# Side-chain changes in a nanobody against a stress-response A/B barrel protein

The nanobody covers a surface where helices lie beside β-strands, with adjoining loop residues. The target is a stress-response A/B barrel domain-containing protein from Actinomycetes. All structures and binding effects described here are computed, not measured.

Target sequence: MTVHMGMLTLVETSTLADRESIRDGLEALVGVVPGLEKADVHFDLGLKDGNAALVFAMTFDSEESWRGYGAHPAHVAVIQERIAPVLASKSFVQIDGPLA

Starting nanobody: QVQLVESGGGVVQTGDSLMLSCTVSGHISFIDKVGWFRQTPRKQREFVAAISIGDGSTIYGNSVKGRFTVSRDNAKNMVYLRMNSLKPEDTAVYFCAVFTPLADDPGDPYDYVYWGQGTQVTVSS

Computed backbone of the complex, before any changes:
């Protein structure tokens, strides 16, 4: 299994509704994107200034499924409609899964 | 949706120059980079060059560095690939595509979307 994890930092004008929209969009990809088995999205607790706004972990059945995810039309729609308008920065990693 | 259309391909001689254009239309907000790839039959698409729409920074594939120049005209929503000192091994179908904001490898064709139909470049000996 391959887990694609990321932290997104959002612009200062972003709101809780923006984070919820991103989470809902990413979670909705399960059952739509081939090989995407799980989407875990969690918001930062706000315990320190400068933290990313949210973290996601997208669990794929294979590396090949993960390679098809980036350009999948449903994922691209989430990026363009929900993420890009409020995105300040990002950081990603791919690791062996599953996460516990 | 975003649409990309390549133009400017053709048949040229070894050592010639050629300029390709990529017209970008549709919902073009939030485009990070436009990239150029090329493909010959039975091979994967090879990264050629990319340019950031925001700051104009450029990235080149090793096989074309020093010979090709990518540029942009944001007012016209155009991206250009200037190909100098062309060689027979540059013969390919050339594609432009959009690198998404969440992508992380400008050289990986899997990080690009909205691929154009391609334009043929043929370099004769």
């Amino acid at each position: 299994m391959t887990v694609h994890m990321g932290m997104l930092t959002l612009v200062e004008t972003s709101t809780l509704a923006d984070r919820e929209s991103i989470r809902d969009g990413l979670e909705a990809l399960v059952g739509v994107v081939p090989g995407l088995e799980k989407a875990d999205v969690h918001f930062d607790l706000g315990l320190k200034d400068g933290n990313a706004a949210l973290v996601f972990a997208m669990t794929f059945d294979s590396e090949e499924s993960w390679r098809g995810y980036g350009a999948h039309p449903a994922h691209v729609a989430v990026i363009q409609e929900r993420i890009a308008p409020v995105l300040a920065s990002k950081s990603f990693v791919q690791i062996d899964g599953p996460l516990a | 949706q975003v649409q990309l259309v390549e133009s400017g391909g053709g048949v040229v001689q070894t050592g010639d120059s050629l300029m390709l254009s990529c017209t970008v239309s549709g919902h073009i907000s939030f485009i990070d980079k436009v990239g150029w790839f090329r493909q010959t039959p039975r091979k994967q698409r090879e990264f050629v060059a990319a340019i950031s729409i925001g700051d104009g920074s450029t990235i080149y594939g090793n096989s074309v560095k020093g010979r090709f120049t990518v540029s942009r005209d944001n007012a016209k929503n155009m991206v250009y690939l200037r190909m100098n000192s062309l060689k027979p091994e540059d013969t390919a179908v050339y594609f432009c595509a959009v690198f998404t904001p969440l992508a992380d490898d400008p050289g990986d064709p899997y990080d690009y979307v909205y691929w154009g139909q391609g334009t043929q470049v043929t370099v004769s000996s």

Residues are numbered sequentially along each chain, without an antibody numbering scheme. Each trial mutates the current lead, initially the starting nanobody, and is compared with it.

## Trial 1: L102M

With L102M in CDR3, predicted affinity rises sharply. The starting nanobody cannot be placed reliably on the target, whereas Met102 settles against target Leu8, Phe56, Ile79, Ile83 and Phe92. Its flexible, unbranched side chain probably fits this hydrophobic cluster between helix and strands better than leucine does. This variant becomes the current lead.

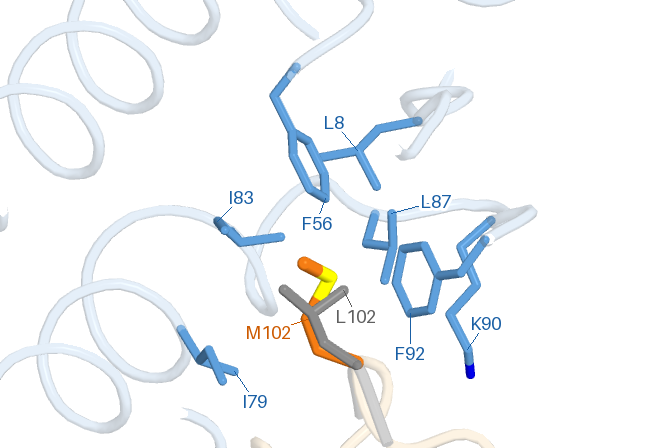
L102M (old side chain gray, new orange) with target Leu8, Phe56, Ile79, Ile83 and Phe92 among the residues in blue. In every panel, a dashed line is a polar contact in that particular model; the text follows the consensus of the predictions, so the two can differ.

## Trial 2: Y110R

Y110R in CDR3 is expected to reduce affinity. Tyr110 lies against target Arg67. Arginine keeps that contact but brings two positive charges together, and their repulsion may explain the loss. Tyr110 stays.

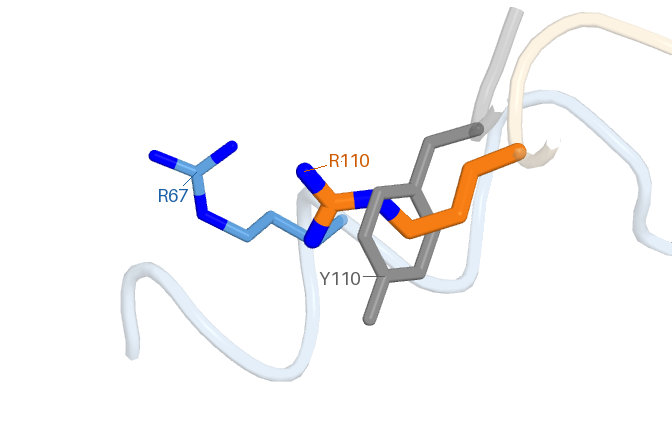
Y110R with target Arg67.

## Trial 3: Y112W

Y112W in CDR3 leaves predicted affinity about the same. Both rings only graze target Ala71, so the larger one apparently finds no further surface to bury. The mutation is not kept.

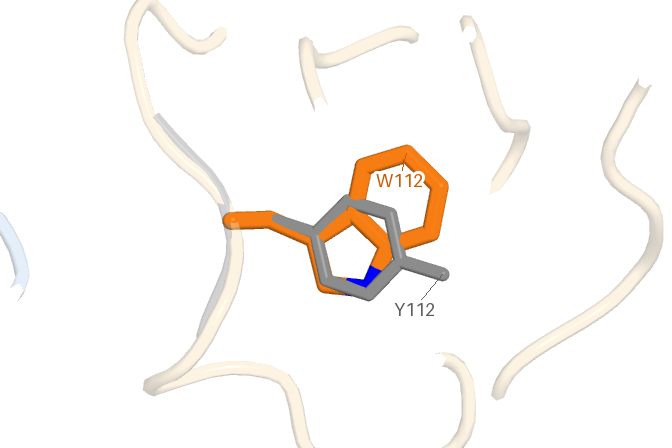
Y112W, with no target residue near enough to be drawn.

## Trial 4: D108N

The CDR3 variant D108N is predicted to bind much more weakly. Asp108 forms a salt bridge with target Arg67, which asparagine merely brushes. The two side chains are similar in size and shape, pointing to the lost negative charge as the cause. Asp108 is retained.

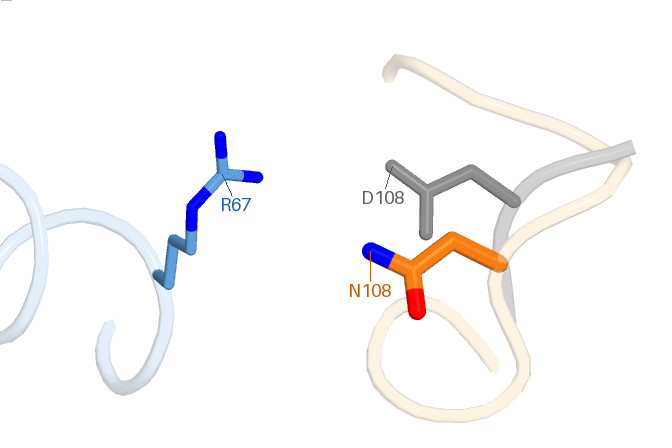
D108N with target Arg67.

## Trial 5: P101Y

Predicted affinity falls steeply with P101Y in CDR3. Pro101 hydrogen-bonds through its backbone to target Lys90, but with tyrosine the model no longer finds a reliable binding position. The ring may be too bulky for a site next to Met102. The current lead is unchanged.

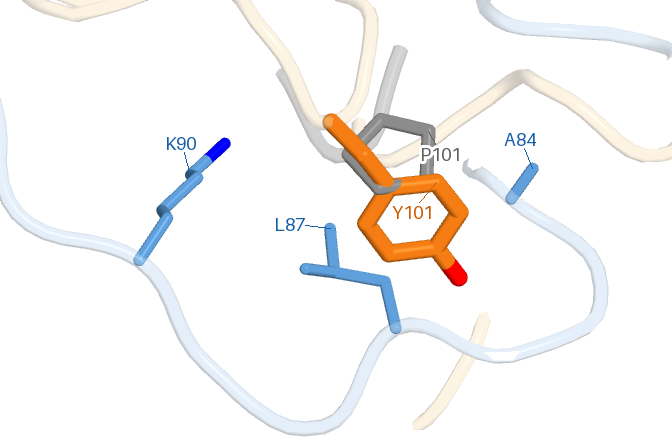
P101Y with target Ala84, Leu87 and Lys90.

## Trial 6: M102Y

M102Y is predicted to bind worse. Tyrosine still meets target Leu8, Ile79, Ile83 and Phe92 but loses Phe56, suggesting that a rigid ring with a polar tip fits the cluster less well.

Elsewhere, binder His27 and Tyr114 lose hydrogen bonds to target Gln80. Binder Phe30 trades its packing against Gln80 for a backbone hydrogen bond and gains contact with target Ala84 and Pro85. Met102 stays.

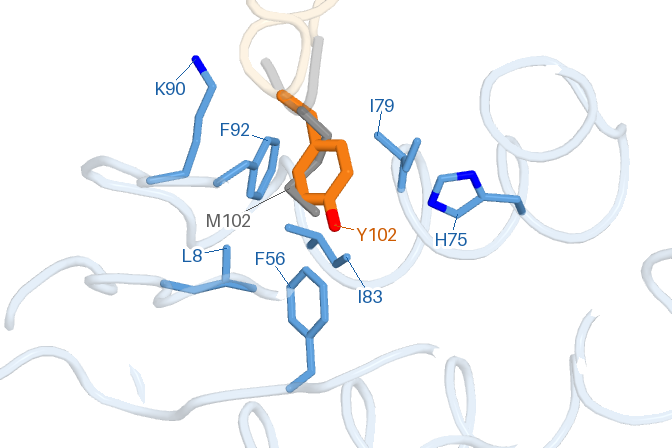
M102Y with target residues including Leu8, Phe56, Ile79, Ile83 and Phe92.

## Trial 7: D104Q

D104Q in CDR3 is expected to enhance affinity. Glutamine preserves aspartate's contact with target Phe92 and adds a hydrogen bond to target Gln94, plausibly because its longer side chain carries an amide within reach of that strand. Binder Phe30 also gains contact with target Ala84, while binder His27 loses its hydrogen bond to Gln80. The mutation joins L102M in the current lead.

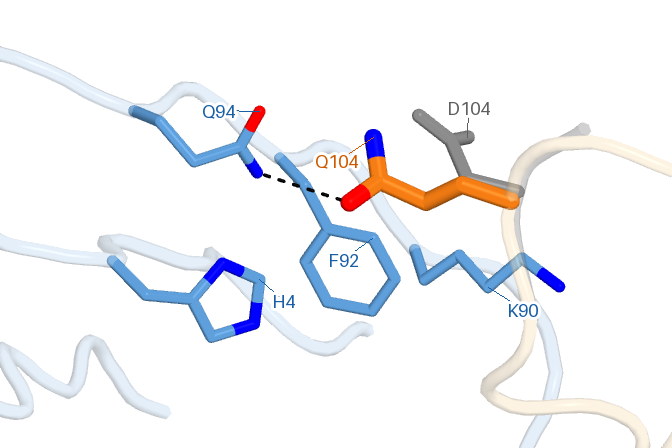
D104Q with target His4, Lys90, Phe92 and Gln94.

## Trial 8: Y110F

Y110F makes no appreciable difference to predicted affinity. Phenylalanine rests against target Arg67 as tyrosine does, so the hydroxyl appears dispensable. Binder His27 gains contact with target Gln80, and binder Phe30 leaves Ala84. The change is not adopted.

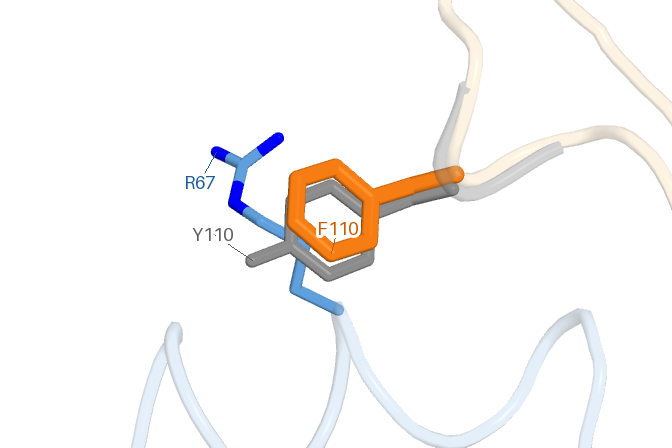
Y110F with target Arg67.

## Trial 9: Y110Q

Y110Q is expected to bind about as well as the current lead. Glutamine makes only glancing contact with target Arg67, and binder Phe30 again loses target Ala84. The aromatic contact at position 110 therefore seems to contribute little. Tyr110 remains.

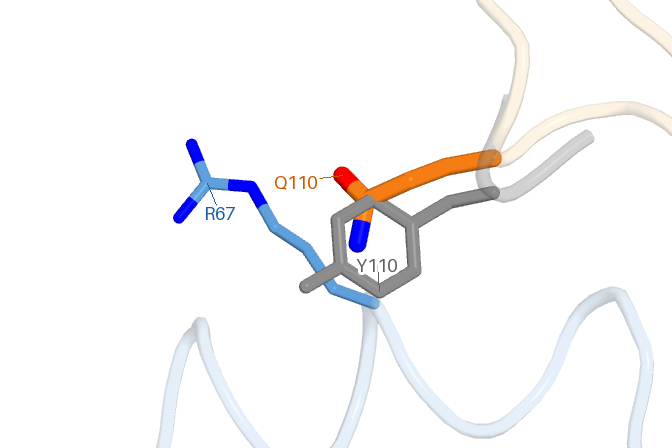
Y110Q with target Arg67.

## Trial 10: S29N

With S29N in CDR1, predicted affinity holds steady. Ser29 only skims target Gln80, and asparagine has no consistent partner, as might be expected at the edge of an interface. Serine is kept.

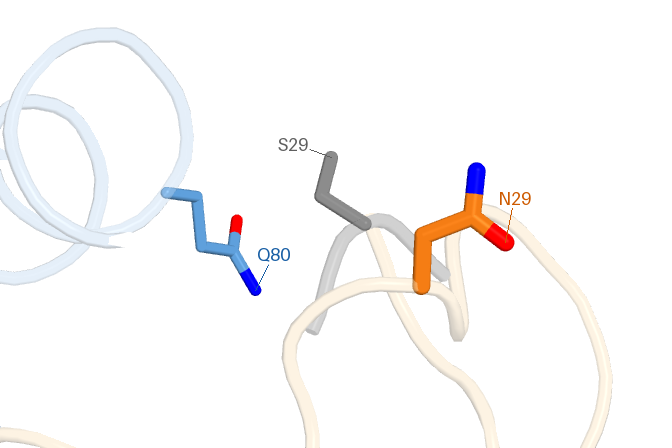
S29N with target Gln80.

## Trial 11: P101V

P101V is predicted to bind more tightly. Valine keeps the backbone hydrogen bond to target Lys90 and adds hydrophobic contact with Ala84 and Leu87 in the target's loop, although binder Phe30 gives up Ala84. Together with trial 5, this suggests room for a compact, branched side chain but not a large ring. Val101 enters the current lead alongside Met102 and Gln104.

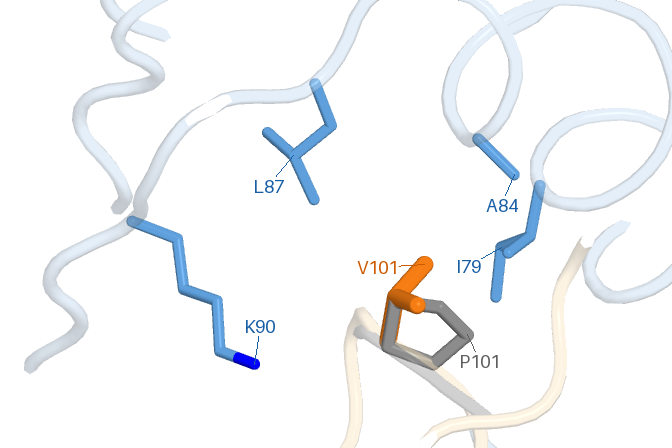
P101V with target Ile79, Ala84, Leu87 and Lys90.

## Trial 12: Y110R

Y110R, now on a lead carrying Val101 and Gln104, leaves predicted affinity essentially unchanged. Arginine again contacts the similarly charged target Arg67, but here it also forms a salt bridge with target Glu64, and binder Tyr114 gains a hydrogen bond to target Gln80. These additions may offset the repulsion, which would account for the difference from trial 2. The mutation is not carried forward.

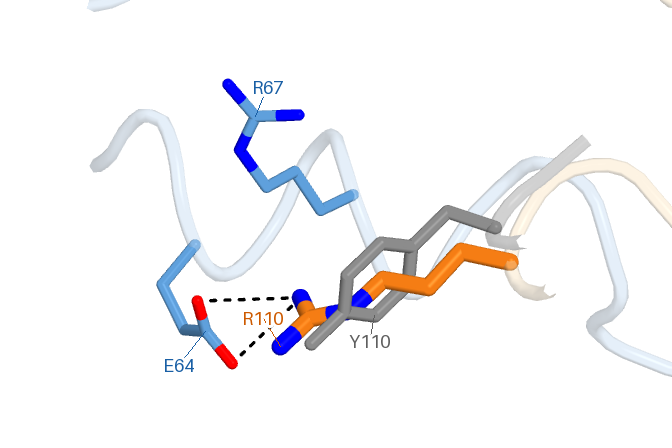
Y110R with target Glu64 and Arg67.

## Trial 13: Y114F

The CDR3 variant Y114F is expected to be neither a stronger nor a weaker binder. Either ring lies against target Val76, a nonpolar contact that should not need the hydroxyl. Tyr114 stays.

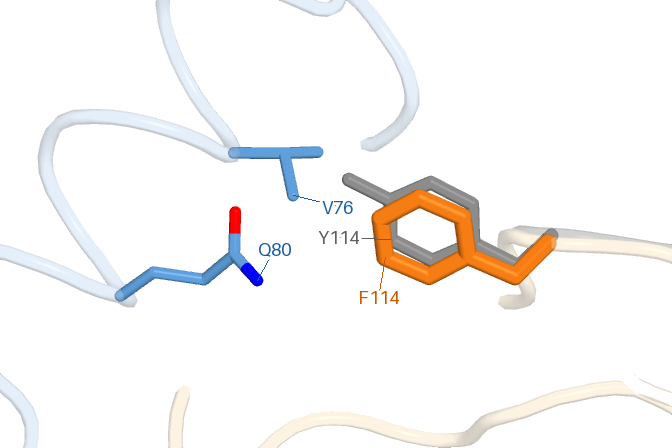
Y114F with target Val76 and Gln80.

## Trial 14: S29G

Predicted affinity is about level with S29G. Serine and glycine both sit at the fringe of target Ala84, so removing the side chain apparently costs little. Binder His27 regains a hydrogen bond to target Gln80, without evident benefit. The current lead stands.

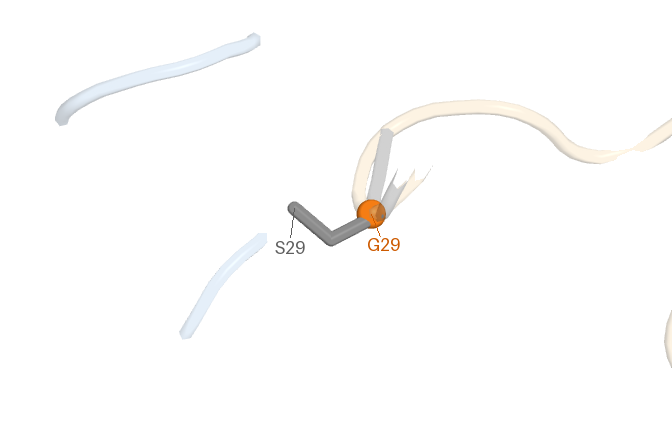
S29G, with no target residue near enough to be drawn.

## Trial 15: Q104P

Q104P is expected to be a weaker binder. Proline maintains contact with target Phe92 but loses the hydrogen bond to Gln94, and it may also constrain the loop. Aspartate and proline both lack this bond and both fare worse than glutamine, which supports a role for it. Gln104 is retained.

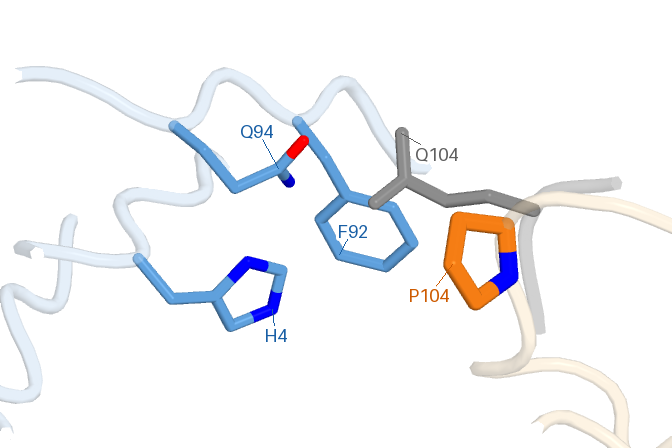
Q104P with target His4, Phe92 and Gln94.

## Trial 16: D32E

D32E in CDR1 has little effect on predicted affinity. Asp32 scarcely reaches target Lys90, whereas the longer glutamate forms a salt bridge with it. The contacts do not explain why this brings no gain. Asp32 stays.

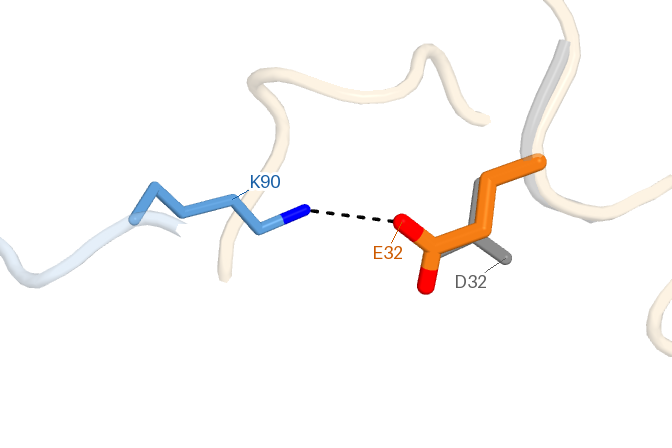
D32E with target Lys90.

## The final design and what the target favors

The best design overall is P101V+L102M+D104Q, from trial 11. It is predicted to bind far better than the starting nanobody, and its interface is modelled with confidence.

Final nanobody: QVQLVESGGGVVQTGDSLMLSCTVSGHISFIDKVGWFRQTPRKQREFVAAISIGDGSTIYGNSVKGRFTVSRDNAKNMVYLRMNSLKPEDTAVYFCAVFTVMAQDPGDPYDYVYWGQGTQVTVSS

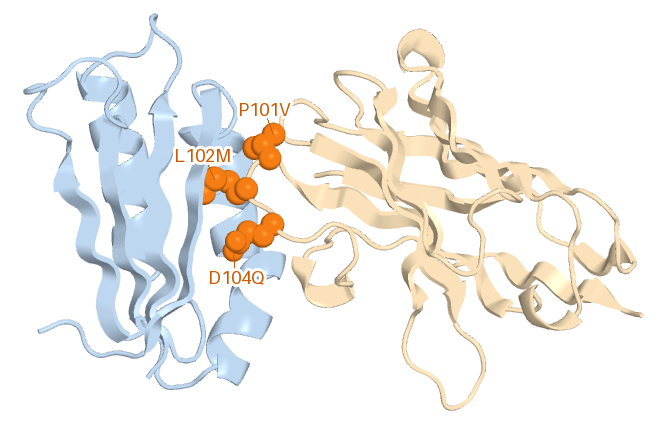
The final complex, with the target in pale blue, the nanobody in pale orange and the mutated side chains as orange spheres.

The predictions favor an interface built around CDR3. Binder position 102 is best served by flexible, hydrophobic methionine, set against target Leu8, Phe56, Ile79, Ile83 and Phe92. Position 101 suits a compact hydrophobic residue that meets target Ala84 and Leu87 while its backbone bonds to Lys90. Position 104 favors glutamine, which lies against target Phe92 and hydrogen-bonds to Gln94. A negative charge at 108 also appears worth keeping, although its salt bridge to target Arg67, seen in an earlier lead, is not among the final model's main contacts.

Around this core, binder His27 and Phe30 meet target Gln80, and Phe30 also touches Ile79. Binder Tyr110, Val113 and Tyr114 rest against target Arg67, Ala71 and Val76, respectively. The substitutions tried at binder positions 29, 32, 110, 112 and 114 bring no predicted gain.

The predictions argue against tyrosine at 101, leucine or tyrosine at 102, aspartate or proline at 104, neutralizing Asp108, and placing a positive charge beside target Arg67 without an acidic partner.